The target is the UPF0102 protein Noc_0355 from Nitrosococcus oceani: MKPATHRDKGEQAEQLACHYLQARGLRLTQRNYHCRLGEIDLIMEDRESLVFIEVRYRRKGRFGDAIDSITPAKQARLIAAAQHYLQRTGGAQNKPCRFDVVGITSEKGADNIMWLRDAFRVES

The starting design was a 68-residue minibinder: DFPMRPVGDGIEVETPDPRIKAALFRMNGRLRLLIDYTDERGNEMAVIYRASSVEDALRFLREFLASR

Predicted starting complex, target first:
Amino acid sequence: MKPATHRDKGEQAEQLACHYLQARGLRLTQRNYHCRLGEIDLIMEDRESLVFIEVRYRRKGRFGDAIDSITPAKQARLIAAAQHYLQRTGGAQNKPCRFDVVGITSEKGADNIMWLRDAFRVES
Amino acid sequence: DFPMRPVGDGIEVETPDPRIKAALFRMNGRLRLLIDYTDERGNEMAVIYRASSVEDALRFLREFLASR
């Protein structure tokens, strides 16, 4: 058997983020949405909002540094993928949308999670 | 010692700081300790520790609380 790779740890981080958010009342709509324009790790519903979630995983390091602001280029790709999702699914045009970030850092048998609601806005 | 109370599929662990909530649960067959807290900027935070036993989980919780 091959040892776990960095990508495998990223998939574990998405599982943790999903379980954490579900325990806090969000409902999973889709995982790992991909299109030509970009990708979205988790798409969930928070009663009144459709939430597009970026999961960021960092091996050891200062936790706050791991989930600092997402680059403008990454924001653009997330926005484009979200727009593609909305068009394809008939739109949640009647629901507000937001973008959240979940940062996960692992060390010594522990996973540290930070949830940043409304991490950036479309149409700034 | 931390008072413990069953809640759903897990066990709530009462801490002396009401802003810090702790619980024991199992995920993928492994015992885990969840610690929910808020950092100094107001961000929602959690630690999930993969514990080898309840005693190990409580040791970790004590160290976490002492570091605050």

The site had two parts. A target strand running from Ala110 to Trp115, along with the loop residue Gly109, paired with the binder's fifth strand through backbone hydrogen bonds. Beside it, a helical surface presented the target's Gln15, Leu16, His19, Tyr20 and Arg24 to the binder's side chains.

Nothing here was measured: every structure and every effect on binding was computed. Each mutant carried one substitution and was compared with the parent sequence, meaning the best design up to that point. Only a predicted improvement was carried forward.

## Mutant 1: Met45Phe

Met45, on the binder's pairing strand, rested against the target's Phe63 and Met114. Per the model, Met45Phe probably impaired recognition of the target severely. The ring reached the same two residues, so the contacts alone did not explain the drop. A rigid ring may have fitted less well than flexible methionine.

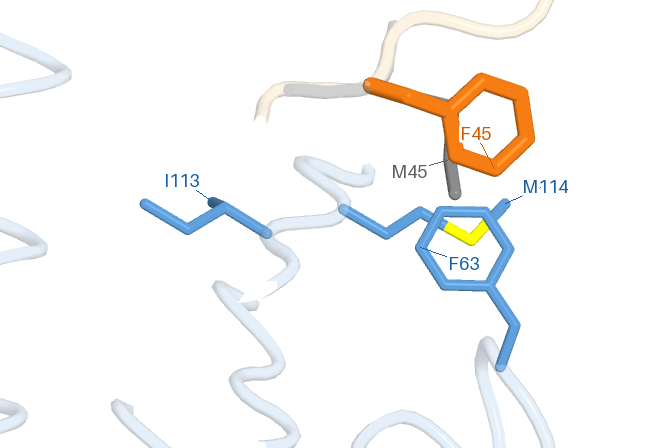
Met45Phe, with the old side chain in gray, the new one in orange, and the target's Phe63, Ile113 and Met114 in blue. Here and below, any dashes link polar atoms that lie close in one sampled model; only those that persist from model to model count as bonds in the text.

## Mutant 2: Met27Phe

On the binder's third strand, Met27 lay against the target's Gln15, Leu16 and His19. For the Met27Phe variant, predicted binding persisted roughly unchanged. Phenylalanine found no lasting partner on the target, which suggested that methionine's contacts there contributed little. The parent sequence kept Met27.

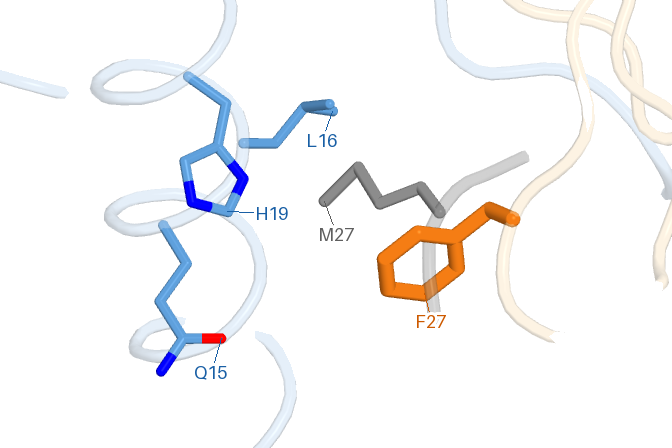
Met27Phe beside the target's Gln15, Leu16 and His19.

## Mutant 3: Ala46Phe

The binder's Ala46 touched the target's Tyr20 and shared a backbone hydrogen bond with Ile113. The modelled Ala46Phe complex bound far less tightly than that of the parent sequence. The backbone bond survived, and the ring met Tyr20, Arg24, Ile113 and Trp115. That wider contact probably reflected crowding in a space suited to a methyl group.

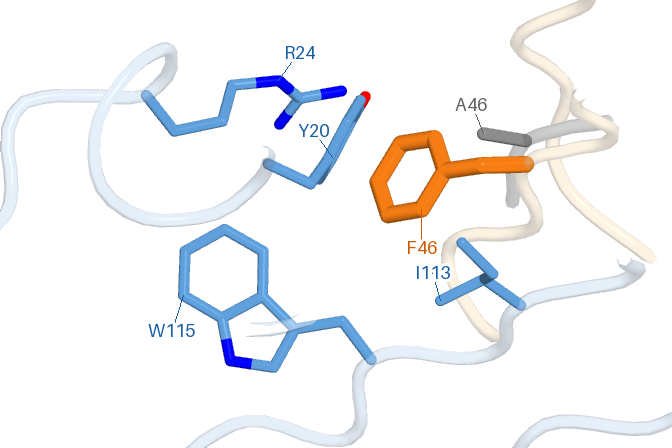
Ala46Phe with the target's Tyr20, Arg24, Ile113 and Trp115.

## Mutant 4: Val47Asn

Val47, midway along the binder's pairing strand, only grazed the target's Ala110, Asp111 and Asn112. On this prediction, Val47Asn made binding weaker. The target's Asn112 gained hydrogen bonds to the new asparagine, to the binder's Tyr37 and to the Ala46 backbone. Meanwhile, the binder's Tyr49 and Arg50 lost their packing against the target's Gly109, and Tyr49 met Ala110. Valine favors strands much more than asparagine does, which may have outweighed the new bonds.

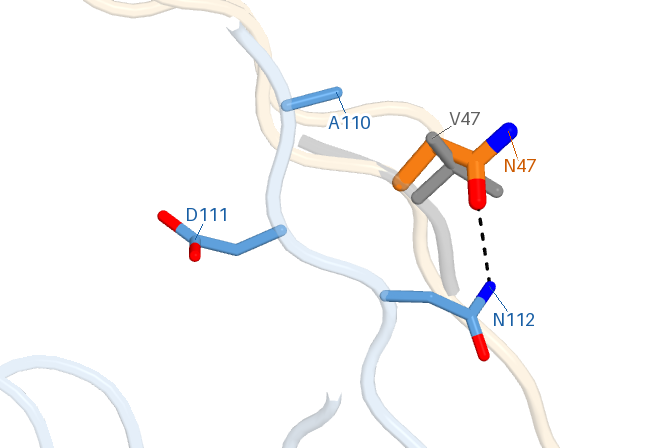
Val47Asn opposite the target's Ala110, Asp111 and Asn112.

## Mutant 5: Met45Trp

This substitution put the largest side chain where the binder's Met45 met the target's Phe63 and Met114. Against the parent sequence, Met45Trp likely lost by a wide margin on predicted binding. Tryptophan held on to Met114 but not Phe63, and the binder's neighboring Glu44 stopped packing against the target's Trp115. Its bulk plausibly disturbed this end of the pairing.

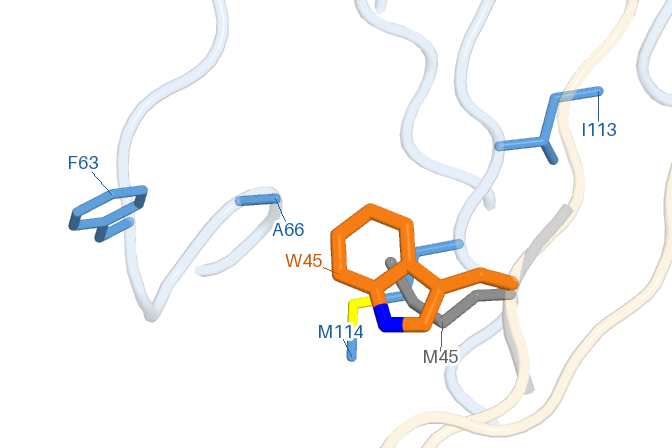
Met45Trp with the target's Phe63, Ala66, Ile113 and Met114.

## Mutant 6: Tyr49Asn

Farther along the binder's strand, Tyr49 leaned on the target's Gly109. The model's bottom line on Tyr49Asn was poorer binding. Asparagine exchanged that packing for a hydrogen bond to the Gly109 backbone. Such a bond competes with water, and it probably could not make up for losing a broad, strand-friendly aromatic residue.

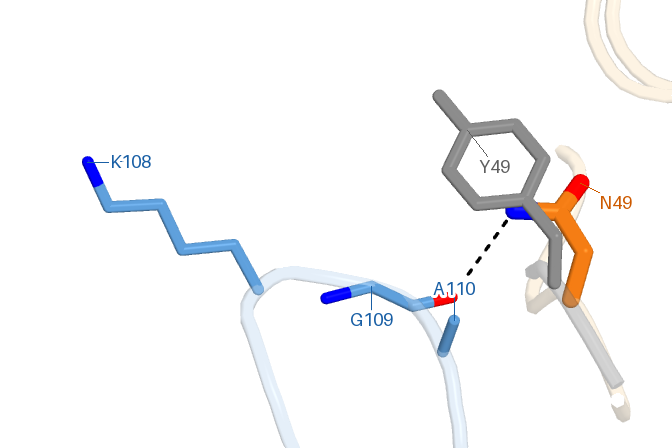
Tyr49Asn near the target's Lys108, Gly109 and Ala110.

## Mutant 7: Val47His

Histidine replaced the binder's Val47, which sat in light contact with the target's Ala110, Asp111 and Asn112. Per the model, Val47His probably impaired recognition of the target. Like asparagine, histidine formed a hydrogen bond to Asn112. Both results suggested that a nonpolar, beta-branched residue supporting the strand was worth more here than a polar contact.

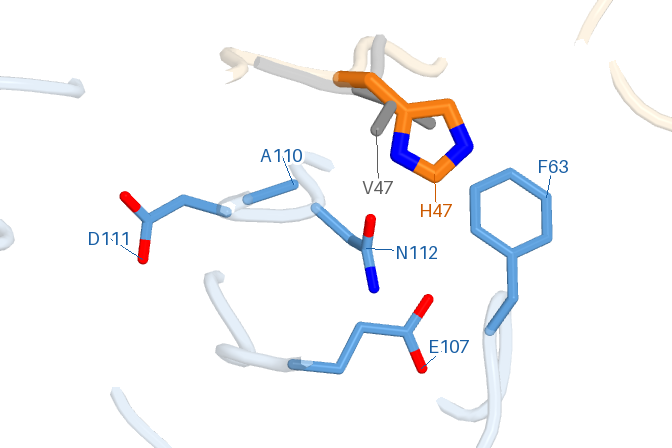
Val47His with the target's Phe63, Glu107, Ala110, Asp111 and Asn112.

## Mutant 8: Met45Tyr

Tyrosine took the place of the binder's Met45, next to the target's Phe63 and Met114. For the Met45Tyr variant, computed binding deteriorated sharply. Both contacts remained, and the binder's Tyr49 picked up the target's Ala110. With phenylalanine, tryptophan and tyrosine all faring alike, the likeliest explanation was a space poorly shaped for aromatic rings.

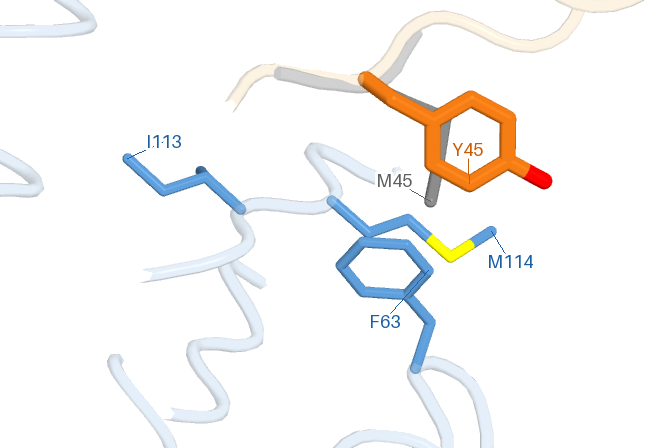
Met45Tyr beside the target's Phe63, Ile113 and Met114.

## Mutant 9: Asn28Leu

Asn28, in a binder loop, just brushed the target's Gln15. The Asn28Leu variant was predicted to bind about as tightly as the parent sequence. Leucine settled against the target's Gln12, a polar partner that presumably offered it little hydrophobic burial. The substitution was not kept.

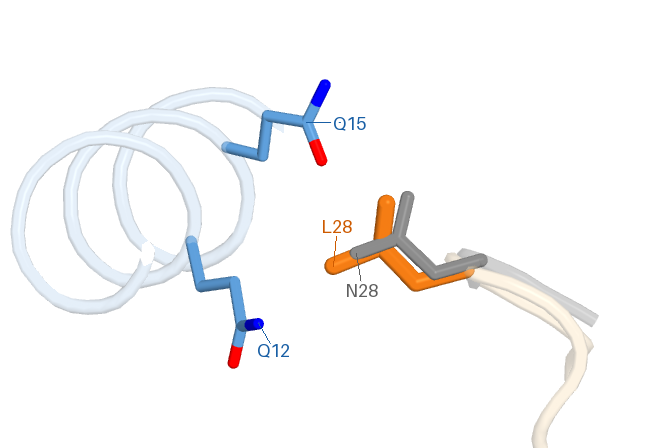
Asn28Leu near the target's Gln12 and Gln15, with the old binder laid onto the new pose.

## Mutant 10: Arg50Leu

Arg50, on the binder's pairing strand, lay against the target's Gly109, shared a backbone hydrogen bond with it, and formed a salt bridge with Asp111. On this prediction, Arg50Leu made binding stronger, and the mutant became the parent sequence.

Leucine kept only the backbone bond, while elsewhere the binder's Asp36 gained packing against the target's Arg24. These contacts did not readily explain the gain. Perhaps the salt bridge had not repaid the cost of ordering a long, charged side chain and drawing it out of water.

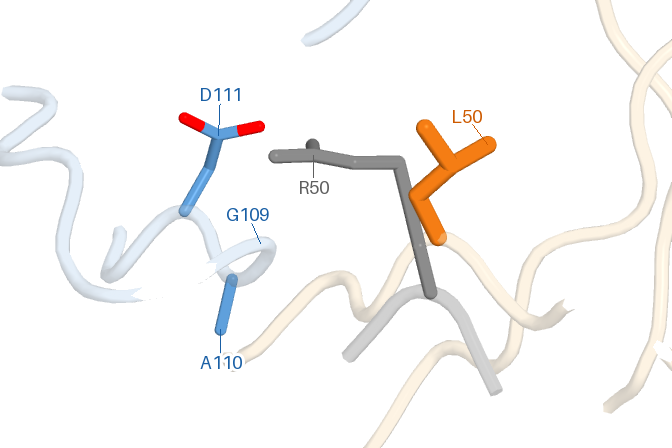
Arg50Leu with the target's Gly109, Ala110 and Asp111.

## Mutant 11: Ala46Arg

In the new parent sequence, Ala46 nestled against the target's Tyr20 and Ile113. Against that parent, Ala46Arg likely lost heavily on modelled binding. Arginine retained the Tyr20 contact and the backbone bond to Ile113, but brought its positive charge close to the target's Arg24. The binder shifted, its Phe25 leaving the target's His19 and its Met27 leaving Gln15 and Leu16. Charge repulsion probably compounded the crowding inferred for phenylalanine.

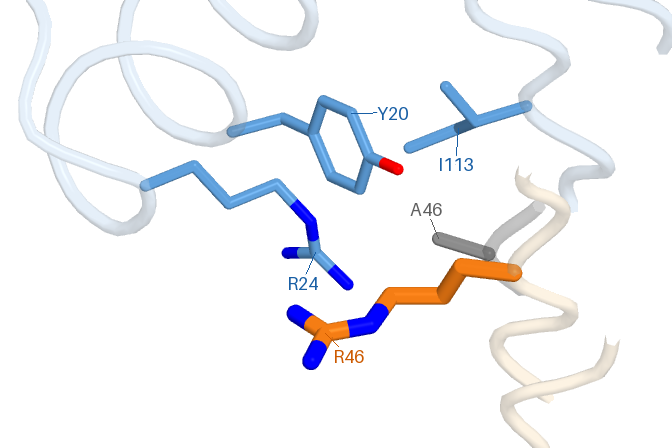
Ala46Arg with the target's Tyr20, Arg24 and Ile113.

## Mutant 12: Tyr49Asp

The binder's Tyr49 now made only glancing contact with the target's Gly109 and Ala110. The bottom line on Tyr49Asp was much poorer predicted binding. The binder could not be placed reliably, so no new contacts could be read. Like asparagine, aspartate is small and a poor strand former, and its charge may also have been unwelcome near the target's Asp111.

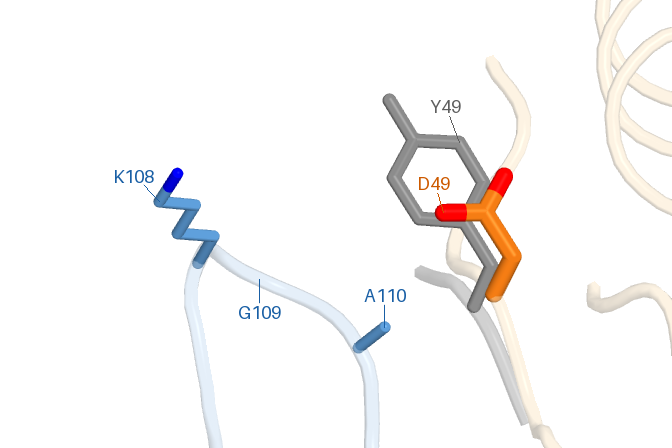
Tyr49Asp near the target's Lys108, Gly109 and Ala110.

## Mutant 13: Arg32Tyr

Arg32, on the binder's fourth strand, scarcely reached the target's Leu16. Per the model, Arg32Tyr probably impaired recognition to a large degree. No trustworthy arrangement of the complex emerged, and so faint an original contact could not account for that. The ring may have obstructed the approach to the target's helix or unsettled the binder's own sheet.

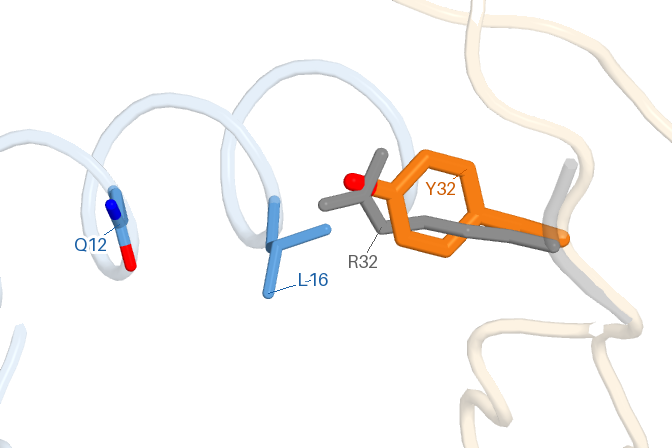
Arg32Tyr with the target's Gln12 and Leu16.

## Mutant 14: Leu50Glu

The binder's Leu50 engaged the target only through its backbone hydrogen bond with Gly109. For the Leu50Glu variant, binding was expected to deteriorate greatly. That bond remained, pointing to the side chain as the cause. Glutamate may have been repelled by the target's Asp111, which arginine had been able to reach. Of the three residues compared here, the uncharged one fared best.

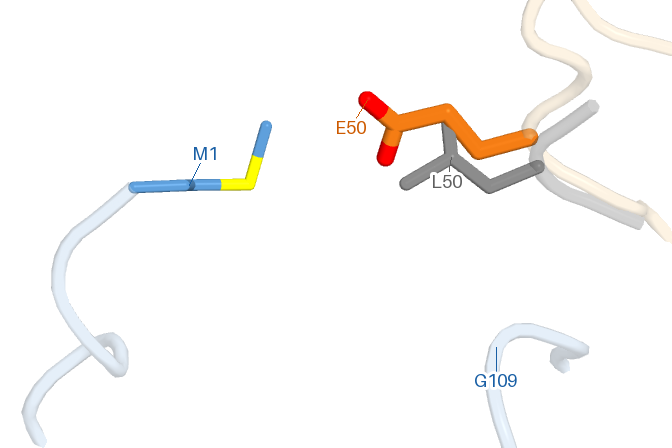
Leu50Glu with the target's Met1 and Gly109.

## Mutant 15: Ile48Pro

The binder's Ile48 bridged both parts of the site, pressing on the target's Leu16 and Ile113 while its backbone bonded to that of Asp111. The modelled Ile48Pro complex bound far less tightly than that of the parent sequence, and its geometry was uncertain. Proline lacks a backbone amide hydrogen and distorts strands, so it probably undermined both the pairing and the hydrophobic contact.

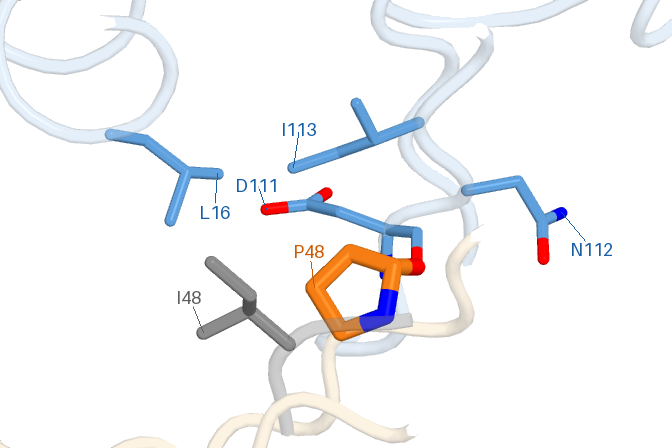
Ile48Pro with the target's Leu16, Asp111, Asn112 and Ile113.

## Mutant 16: Ala46Phe alongside Leu50

Phenylalanine again replaced the binder's Ala46, which touched the target's Tyr20 and Ile113, this time in a parent sequence carrying Leu50. On this prediction, Ala46Phe made binding much weaker. The model could not settle on a dependable placement for the binder. The change at position 50 had apparently made no extra room for a ring.

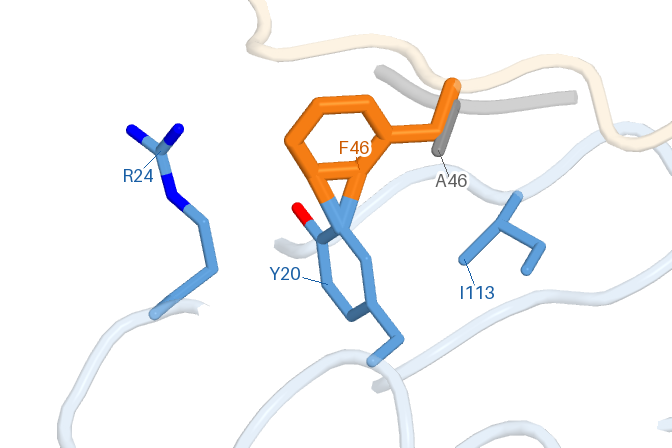
Ala46Phe beside the target's Tyr20, Arg24 and Ile113.

## Mutant 17: Gly10Phe

Gly10, on the binder's second strand, had no consistent contact with the target. Against the parent sequence, Gly10Phe likely won on predicted binding, and it was carried forward with Leu50. The new ring reached Ala23 on the target's helix. It probably covered surface that glycine had left open, and replacing a flexible glycine may also have steadied the strand.

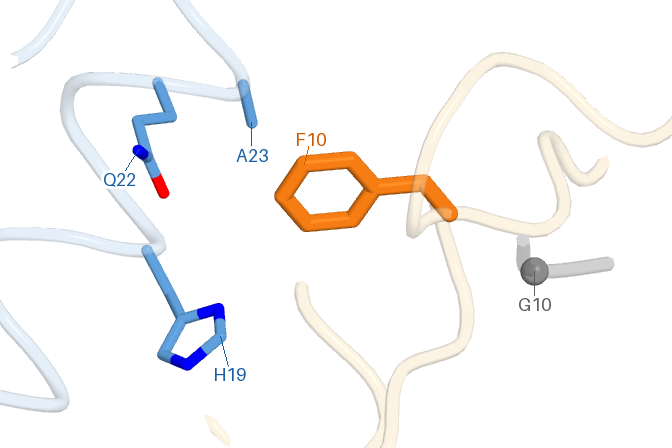
Gly10Phe with the target's His19, Gln22 and Ala23.

## Mutant 18: Asp36Tyr

On the binder's fourth strand, Asp36 lay against the target's Arg24 and formed a salt bridge with it. The computed bottom line on Asp36Tyr was improved binding, and the substitution was kept. Tyrosine gave up the salt bridge but packed against both Tyr20 and Arg24, while the binder's Met45 lost touch with the target's Phe63. Aromatic rings sit well against other rings and against arginine, and this broader contact plausibly outweighed the lost charge pair.

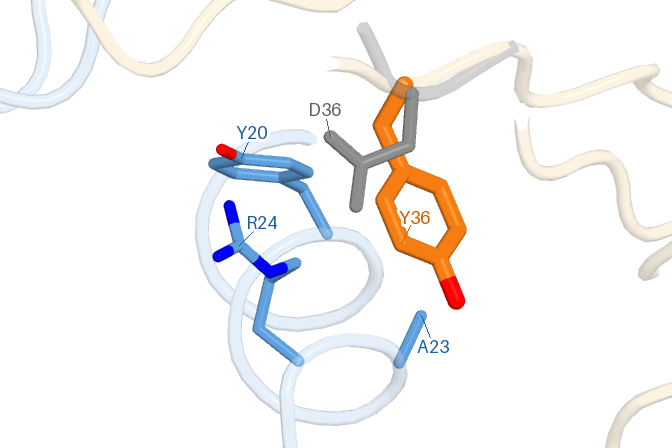
Asp36Tyr with the target's Tyr20, Ala23 and Arg24.

## The best design and what the target wants

The best design combined Gly10Phe, Asp36Tyr and Arg50Leu: DFPMRPVGDFIEVETPDPRIKAALFRMNGRLRLLIYYTDERGNEMAVIYLASSVEDALRFLREFLASR

It ranked far above the starting design in predicted binding, and its interface was modelled with confidence.

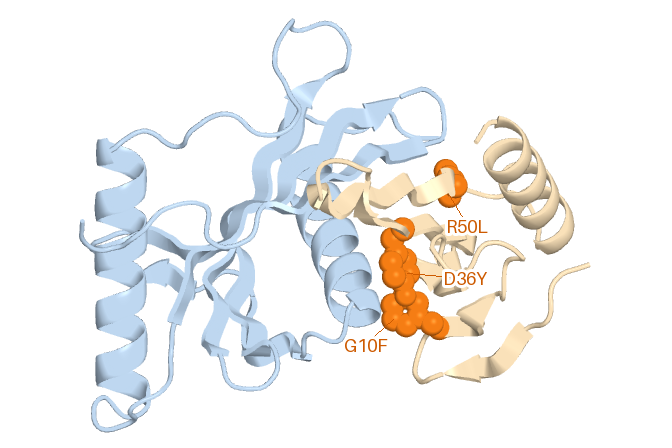
The whole final complex, with the target in pale blue, the binder in pale orange, and the side chains that differ from the start as orange spheres.

The predictions favored a binder built around an intact strand pairing, with the backbones of its Glu44, Ala46, Ile48 and Leu50 bonded to the target's Trp115, Ile113, Asp111 and Gly109, respectively. Along that strand they preferred flexible methionine at 45, tiny alanine at 46, beta-branched nonpolar residues at 47 and 48, tyrosine at 49 and uncharged leucine at 50. The binder's Glu44 also supplied a salt bridge to the target's Arg24.

Over the helical surface, they favored added aromatic cover: the binder's Phe10 ended up against the target's His19, Gln22 and Ala23, and its Tyr36 against Tyr20 and Arg24. The binder's Phe25, Met27 and Leu34 completed that face, where positions 27 and 28 each tolerated the one alternative tried.

The predictions argued against rings at binder position 45, bulk at 46, proline at 48, acidic residues at 49 or 50, and tyrosine in place of Arg32. They also disfavored trading Val47 or Tyr49 for a side-chain hydrogen bond. On this target, a well-formed strand and side chains sized to the available space appeared to matter more than extra polar contacts.